Interviewer: The target is the ribonuclease VapC from Alphaproteobacteria: MTAVLDASAALAVIFGEPGEARVRRAMNAGAAMSTVNLAEVVARLARIGRSRDEIARVRESLMAGLAFIDVDESVAVEAGLAIVVTRDHGLSLGDRICLMLAKARGVPVLTADGGMAAVADGLGVTVELIR

The starting binder is a nanobody: DVQLQESGGGLVQAGGSLRLSCAASGSISSFFIVGWWRQAPGKEREFVARILVPGITILADSVKGRFTISIDSAENTLALQMNRLKPEDTAVYYCFAWLNDDYWGQGTQVTVSS

Computed backbone of the complex, before any changes:
Amino acid sequence: MTAVLDASAALAVIFGEPGEARVRRAMNAGAAMSTVNLAEVVARLARIGRSRDEIARVRESLMAGLAFIDVDESVAVEAGLAIVVTRDHGLSLGDRICLMLAKARGVPVLTADGGMAAVADGLGVTVELIR
Amino acid sequence: DVQLQESGGGLVQAGGSLRLSCAASGSISSFFIVGWWRQAPGKEREFVARILVPGITILADSVKGRFTISIDSAENTLALQMNRLKPEDTAVYYCFAWLNDDYWGQGTQVTVSS
Repeated sequence: MTAVLDASAALAVIFGEPGEARVRRAMNAGAAMSTVNLAEVVARLARIGRSRDEIARVRESLMAGLAFIDVDESVAVEAGLAIVVTRDHGLSLGDRICLMLAKARGVPVLTADGGMAAVADGLGVTVELIR
Repeated sequence: DVQLQESGGGLVQAGGSLRLSCAASGSISSFFIVGWWRQAPGKEREFVARILVPGITILADSVKGRFTISIDSAENTLALQMNRLKPEDTAVYYCFAWLNDDYWGQGTQVTVSS
């Protein structure tokens, strides 16, 4: 596992957005994403009107290059504590889970969200902007 | 090793149509993503259309309603039907496929004259 993706990185691959090539390289090398961030990707697809079957097919396609990781108690606690550092940067619970999963695994986060990059040093996590 | 070969480019008047085709050395249906990107002179390569295997179609906003992407399983080709072409569609069009590595065609020129 070489990187953890947030929802914005996964969506860049899905929708062909700037930075997707960097995300594909990480997926080729074996990338991961928390199931909480998967829920965010699914919600975005549902919000734009994709059916349950369409969303299942997108999920299946992503699984060949992307491992979905359940959030354990340790990561959940660290994500909760991270609010102290992240509260002024507009980061969601999913963002904090993404950051703390990456920290626990000793790998960078890939994201399109500059707010995640802004808290990287404060949390001791490497964050790479894809664009 | 996967090889992709585009065909169907050319010169066309604004408002006209072209159909691009991409032949693959392996089964097109085996890839996660097959699609088309384009690059105009002096610009970065940009996404045009893709199919997420098995069969969800995504189009860039700039081409929605004008372009259609499809797989012809009998011919093992990826097609891009381009209708109501505009001068700003002028670019080299690249066939793209992805399954644990990126595969690109050599490109085919599309020129739309006003």

Numbering each chain sequentially, how does it sit?

Designer: Every structure and outcome here is computed, not measured. The binder's CDR2 lies along the target helix spanning Glu54 to Ala64, which CDR1 also touches. CDR3 meets target Arg24, Met27 and Asn28, while framework residues cover target Phe15, Gly16 and Glu20.

Interviewer: Binder Leu52, in CDR2, rests on target Val58. Suppose we introduce Leu52 to Ile. What happens to binding?

Designer: It likely improves, making this mutant the current lead. Ile52 meets target Ile14 instead, and binder Ile33 and Trp98 reach target Val13. The differently branched side chain may seat this hydrophobic patch better.

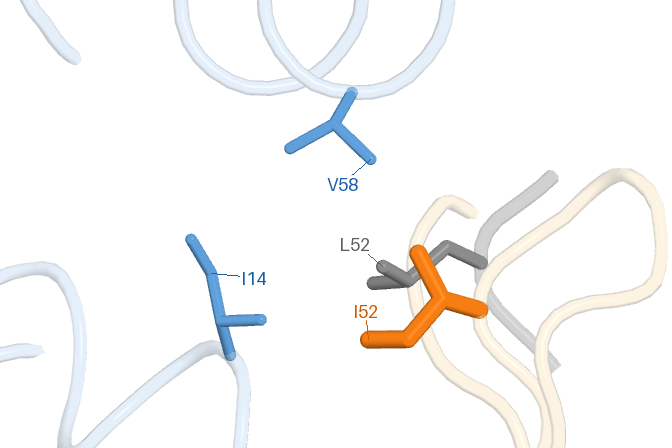
Leu52 to Ile beside target Ile14 and Val58, with the old side chain gray, the new orange and target residues blue. Dashes in these pictures mark polar contacts in a single prediction; the discussion ignores those that don't recur across predictions.

Interviewer: In CDR1, Phe32 covers target Val58, Ser61 and Leu62. Does Phe32 to Asp gain affinity?

Designer: No, predicted affinity falls sharply. Asp32 keeps only Ser61, and the binder's contacts with target Val13 disappear. In this lead, a small charged group seems a poor substitute for the ring.

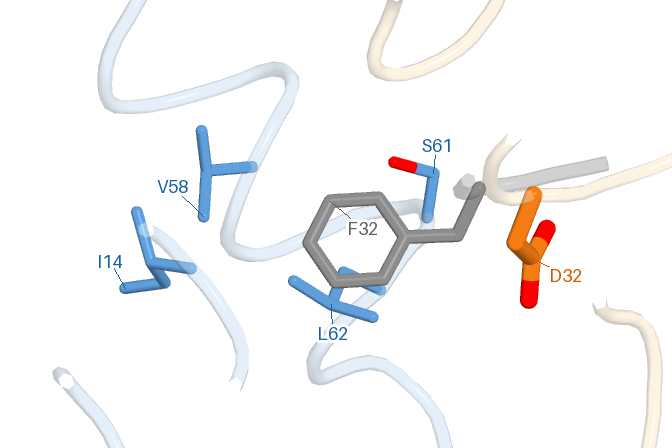
Phe32 to Asp with target Ile14, Val58, Ser61 and Leu62.

Interviewer: CDR2's Ile56 lies against target Arg50 and Glu54. Would swapping the current lead for Ile56 to Thr improve our hit?

Designer: No, it's a predicted setback. Threonine only grazes them, probably being too short and polar to cover their side chains' carbon stretches.

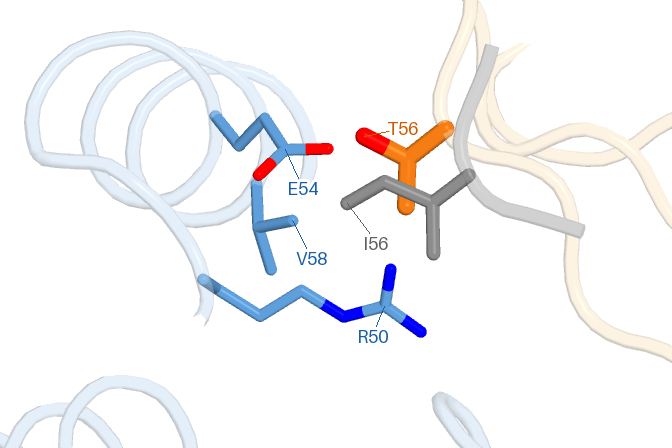
Ile56 to Thr with target Arg50, Glu54 and Val58.

Interviewer: Nearby Gly55 has no lasting target contact. Does Gly55 to Asp reduce binding?

Designer: No, modelled binding increases, and the edit joins Ile52 in the current lead. Asp55 forms a salt bridge with target Arg57, which plausibly outweighs some packing lost elsewhere.

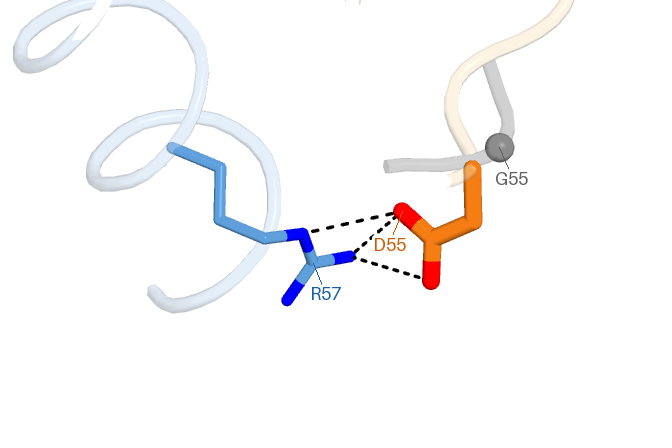
Gly55 to Asp with target Arg57.

Interviewer: CDR3's Asn100 brushes target Asn28. Is binding preserved with Asn100 to Arg?

Designer: No, it's predicted to drop. Arg100 gains a backbone hydrogen bond to Asn28, so the contacts don't explain the loss.

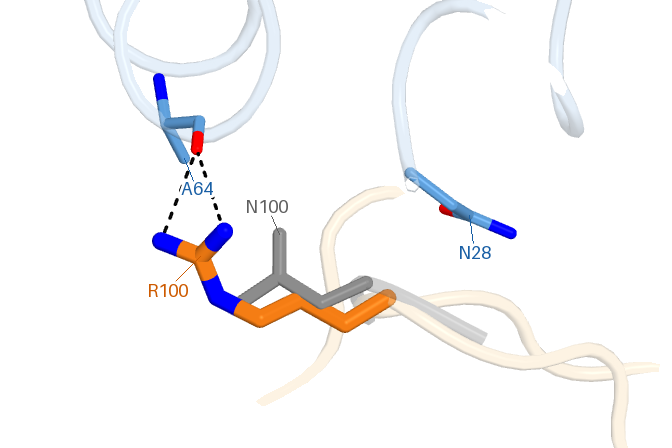
Asn100 to Arg with target Asn28 and Ala64.

Interviewer: Ile58, in the binder's CDR2, leans on target Phe15. What would Ile58 to Asp do?

Designer: Binding would probably weaken greatly, and no reliable arrangement of the complex emerges. Burying a carboxylate against an aromatic ring is presumably costly.

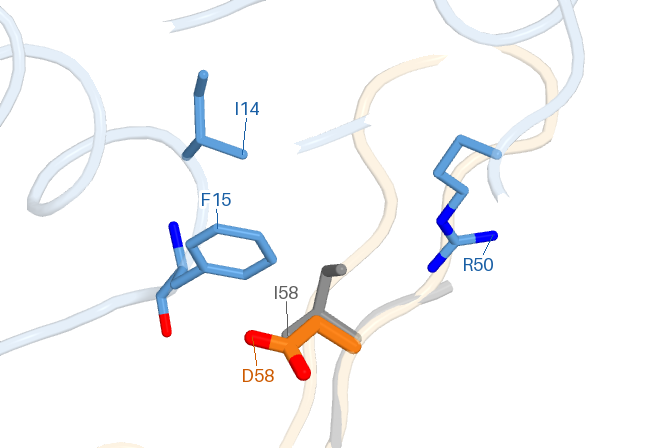
Ile58 to Asp, overlaid on the earlier design's pose, with target Ile14, Phe15 and Arg50.

Interviewer: CDR3's Asp102 makes a salt bridge with target Arg24. Is Asp102 to Val a gain-of-affinity substitution?

Designer: No, predicted affinity plunges, and the binder's placement becomes uncertain. Valine cannot pair with arginine's charge, which likely contributes.

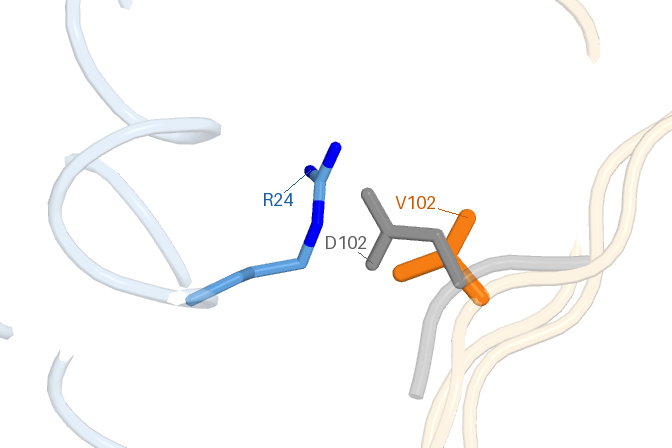
Asp102 to Val with target Arg24.

Interviewer: Back at Asn100, with its light touch on target Asn28, would Asn100 to Ser improve our hit?

Designer: No, it's a lateral change in the predictions, so the current lead stays. Serine also makes the backbone hydrogen bond to Asn28, which apparently adds little.

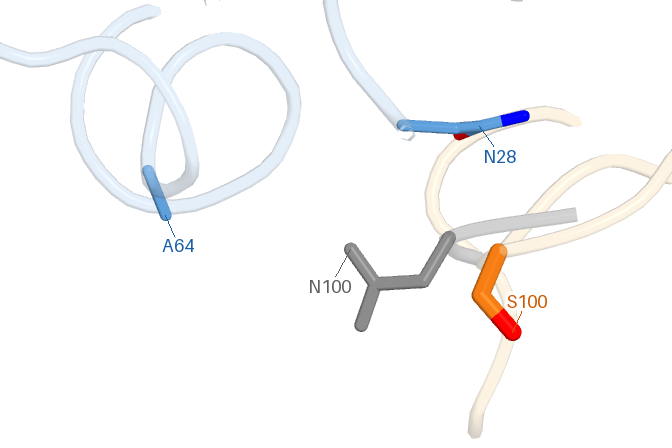
Asn100 to Ser with target Asn28 and Ala64.

Interviewer: Take Asp102 again, paired with target Arg24. Does Asp102 to Glu reduce binding?

Designer: Yes, modelled binding falls steeply. Glutamate keeps the salt bridge and even packs against Arg24, so charge alone isn't enough. Its extra length may disturb the loop, though the contacts don't show that.

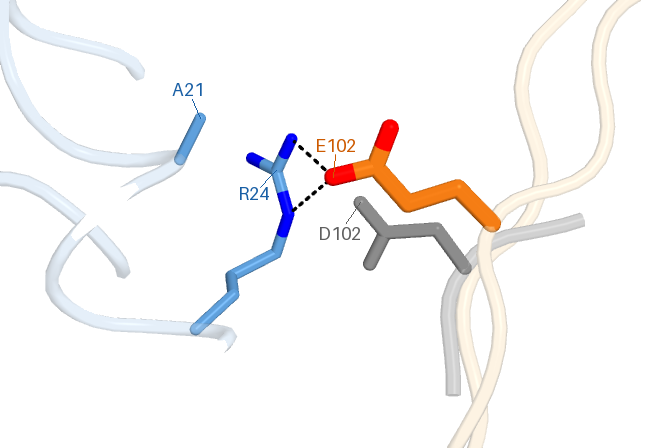
Asp102 to Glu with target Ala21 and Arg24.

Interviewer: Phe32 now touches target Ser61 and Ala64, while CDR3's Asn100 and Asp101 graze target Asn28. Is binding preserved when Phe32 to Asp, Asn100 to Arg and Asp101 to Ala come together?

Designer: Yes, it's essentially preserved in the model, and the current lead stands. Asp32 meets target Ser61 and Leu62, binder Trp98 also reaches Leu62, and Arg100 bonds to Asn28 through the backbone. Asp32 and Arg100 each did harm alone, so context seems to matter, but Ala101 can't be singled out: Asp32 was previously tried on an earlier lead.

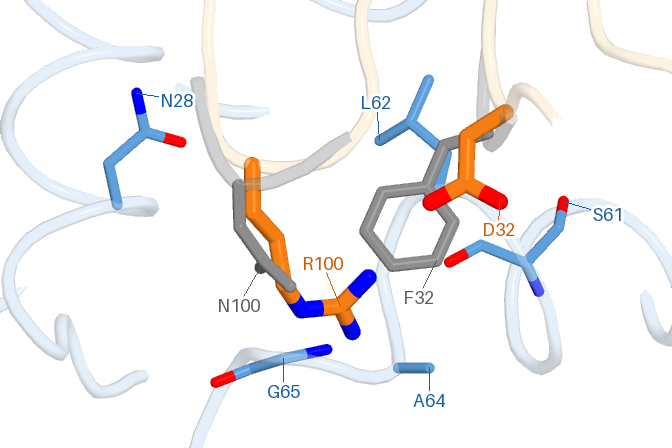
Phe32 to Asp and Asn100 to Arg with target Asn28, Ser61, Leu62, Ala64 and Gly65.

Interviewer: CDR3's Trp98 lies across target Arg24 and Met27 and hydrogen-bonds to Asn28. Suppose we make Trp98 to Lys?

Designer: Binding would likely be much weaker, with no dependable pose. Lysine lacks the broad ring and would bring positive charge beside Arg24.

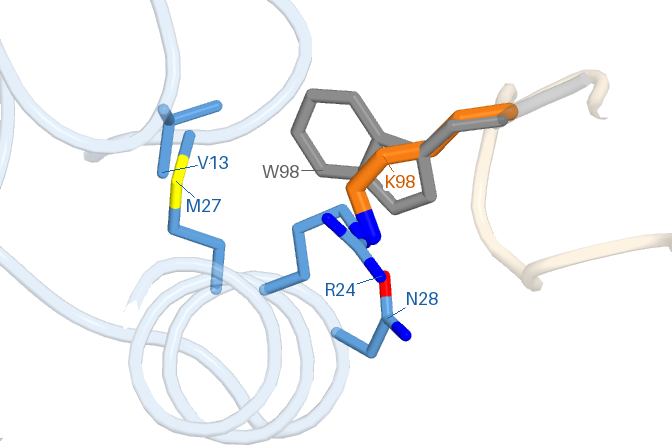
Trp98 to Lys, overlaid on the earlier design's pose, with target Val13, Arg24, Met27 and Asn28.

Interviewer: Phe32 still sits on target Ser61 and Ala64, and Asn100 and Asp101 skim target Asn28. Do Phe32 to Trp, Asn100 to Ile and Asp101 to Leu together gain affinity?

Designer: No, predicted affinity drops heavily, and the model can't place the binder confidently. Added hydrophobic bulk may fit poorly, but no single edit can be blamed.

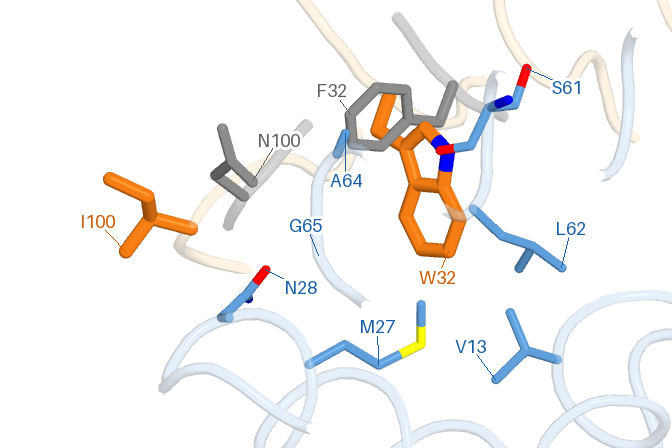
Phe32 to Trp and Asn100 to Ile with target Val13, Met27, Asn28, Ser61, Leu62, Ala64 and Gly65.

Interviewer: With Asn100 just reaching target Asn28, would Asn100 to Lys improve on the current lead?

Designer: No, the model shows a setback, despite the same backbone bond to Asn28. As lone edits, lysine and arginine both lose while serine holds, hinting that long, positive side chains are unwelcome here.

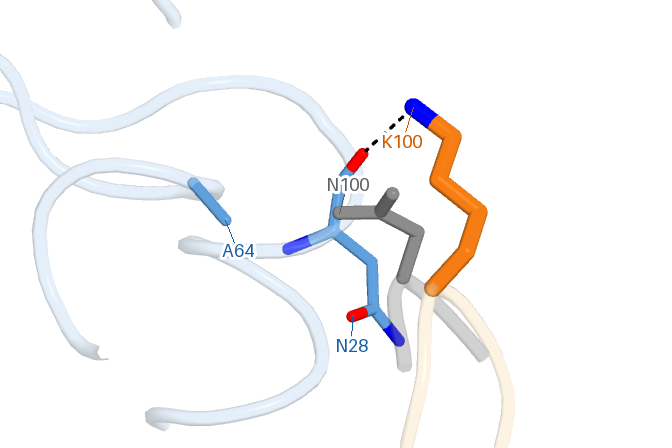
Asn100 to Lys with target Asn28 and Ala64.

Interviewer: Return to Trp98, against target Arg24, Met27 and Asn28. Does Trp98 to Val reduce binding?

Designer: Yes, drastically in the prediction, leaving no trustworthy pose. With both lysine and valine failing, the site probably needs tryptophan's breadth, and perhaps its hydrogen bond.

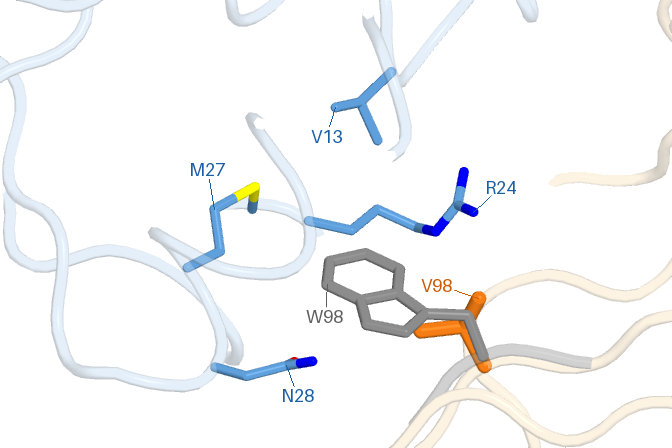
Trp98 to Val, overlaid on the earlier design's pose, with target Val13, Arg24, Met27 and Asn28.

Interviewer: CDR2's Val53 grazes target Ser61, Asp55 pairs with target Arg57, and Asn100 brushes target Asn28. Is binding preserved with Val53 to Ala, Asp55 to Ser and Asn100 to Gln?

Designer: No, it's predicted to be greatly reduced. Gln100 hydrogen-bonds with target Asn28 and Ala64, but Ala53 makes only faint contact and Ser55 loses the salt bridge. That loss is a plausible cause, though this mutant doesn't isolate it.

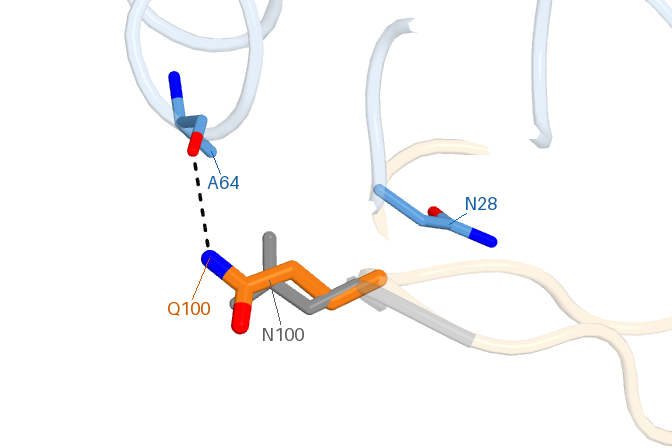
Asn100 to Gln with target Asn28 and Ala64.

Interviewer: Suppose Asp55, the partner of target Arg57, changes alone. What does Asp55 to Asn do?

Designer: It probably weakens binding. Asn55 loses the bridge and merely skims target Glu54. Since asparagine is similar in size but neutral, the charge seems to be what helps.

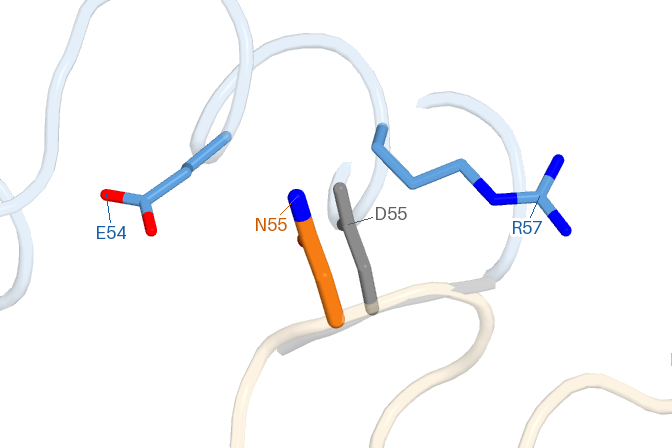
Asp55 to Asn with target Glu54 and Arg57.

Interviewer: CDR2's Pro54 rests on target Arg57. In CDR3, Leu99 has no persistent contact and Asp101 grazes target Asn28. Do Pro54 to Lys, Leu99 to Ser and Asp101 to Ala gain affinity?

Designer: Yes, predicted affinity improves, and all three enter the current lead. Lys54 has no stable contact, Ser99 brushes target Ala64, and Ala101 makes a backbone hydrogen bond to Asn28. Binder Val53 gains one to Arg57, while Ile52 loses its packing. The loops may settle better, but the credit belongs to the set.

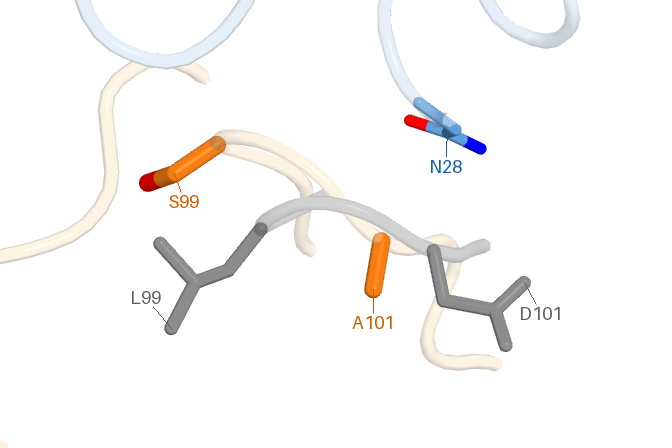
Asp101 to Ala and Leu99 to Ser with target Asn28.

Interviewer: Val53 now has that backbone bond and packs against target Arg57 and Val58. Would Val53 to Asp improve our hit?

Designer: No, it's a computed step back. Asp53 adds a salt bridge to Arg57, but both it and binder Phe32 lose contact with Val58. That hydrophobic cover may be worth more than another charge pair.

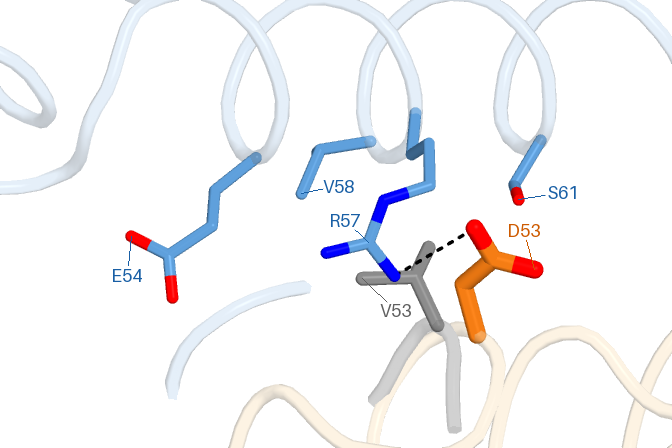
Val53 to Asp with target Glu54, Arg57, Val58 and Ser61.

Interviewer: Which design comes out best overall?

Designer: The one carrying Leu52 to Ile, Pro54 to Lys, Gly55 to Asp, Leu99 to Ser and Asp101 to Ala. It is predicted to bind far better than the start, with a confidently modelled interface: DVQLQESGGGLVQAGGSLRLSCAASGSISSFFIVGWWRQAPGKEREFVARIIVKDITILADSVKGRFTISIDSAENTLALQMNRLKPEDTAVYYCFAWSNADYWGQGTQVTVSS

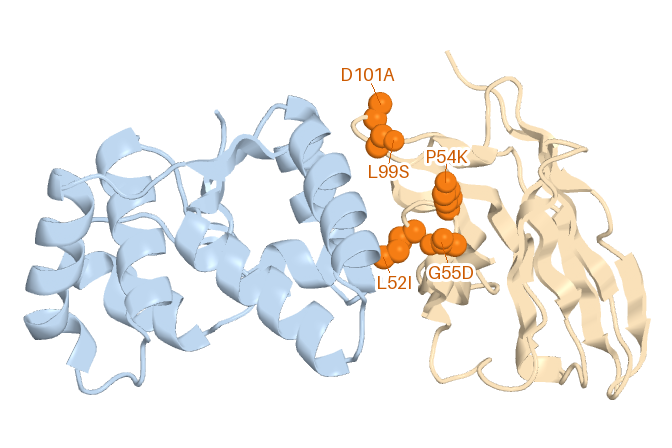
The final complex, with the target pale blue, the binder pale orange and side chains differing from the start as orange spheres.

Interviewer: What does this target want from a binder?

Designer: The predictions favor tryptophan at binder position 98, over target Val13, Arg24, Met27 and Asn28, and aspartate at 102 and 55, facing target Arg24 and Arg57 respectively. They favor hydrophobic side chains elsewhere: binder Ile58 on target Phe15, Ile56 on target Arg50 and Glu54, and Val53 and, less strictly, Phe32 on target Val58. Isoleucine is preferred to leucine at 52. The binder's Arg50 also pairs with target Glu20, though no edit tests it.

They argue against aspartate at binder positions 53 and 58, smaller side chains at 56 and 98, neutralizing 55, and even glutamate at 102. Position 100 fares best small and neutral. An extra hydrogen bond or salt bridge does not by itself promise better predicted binding.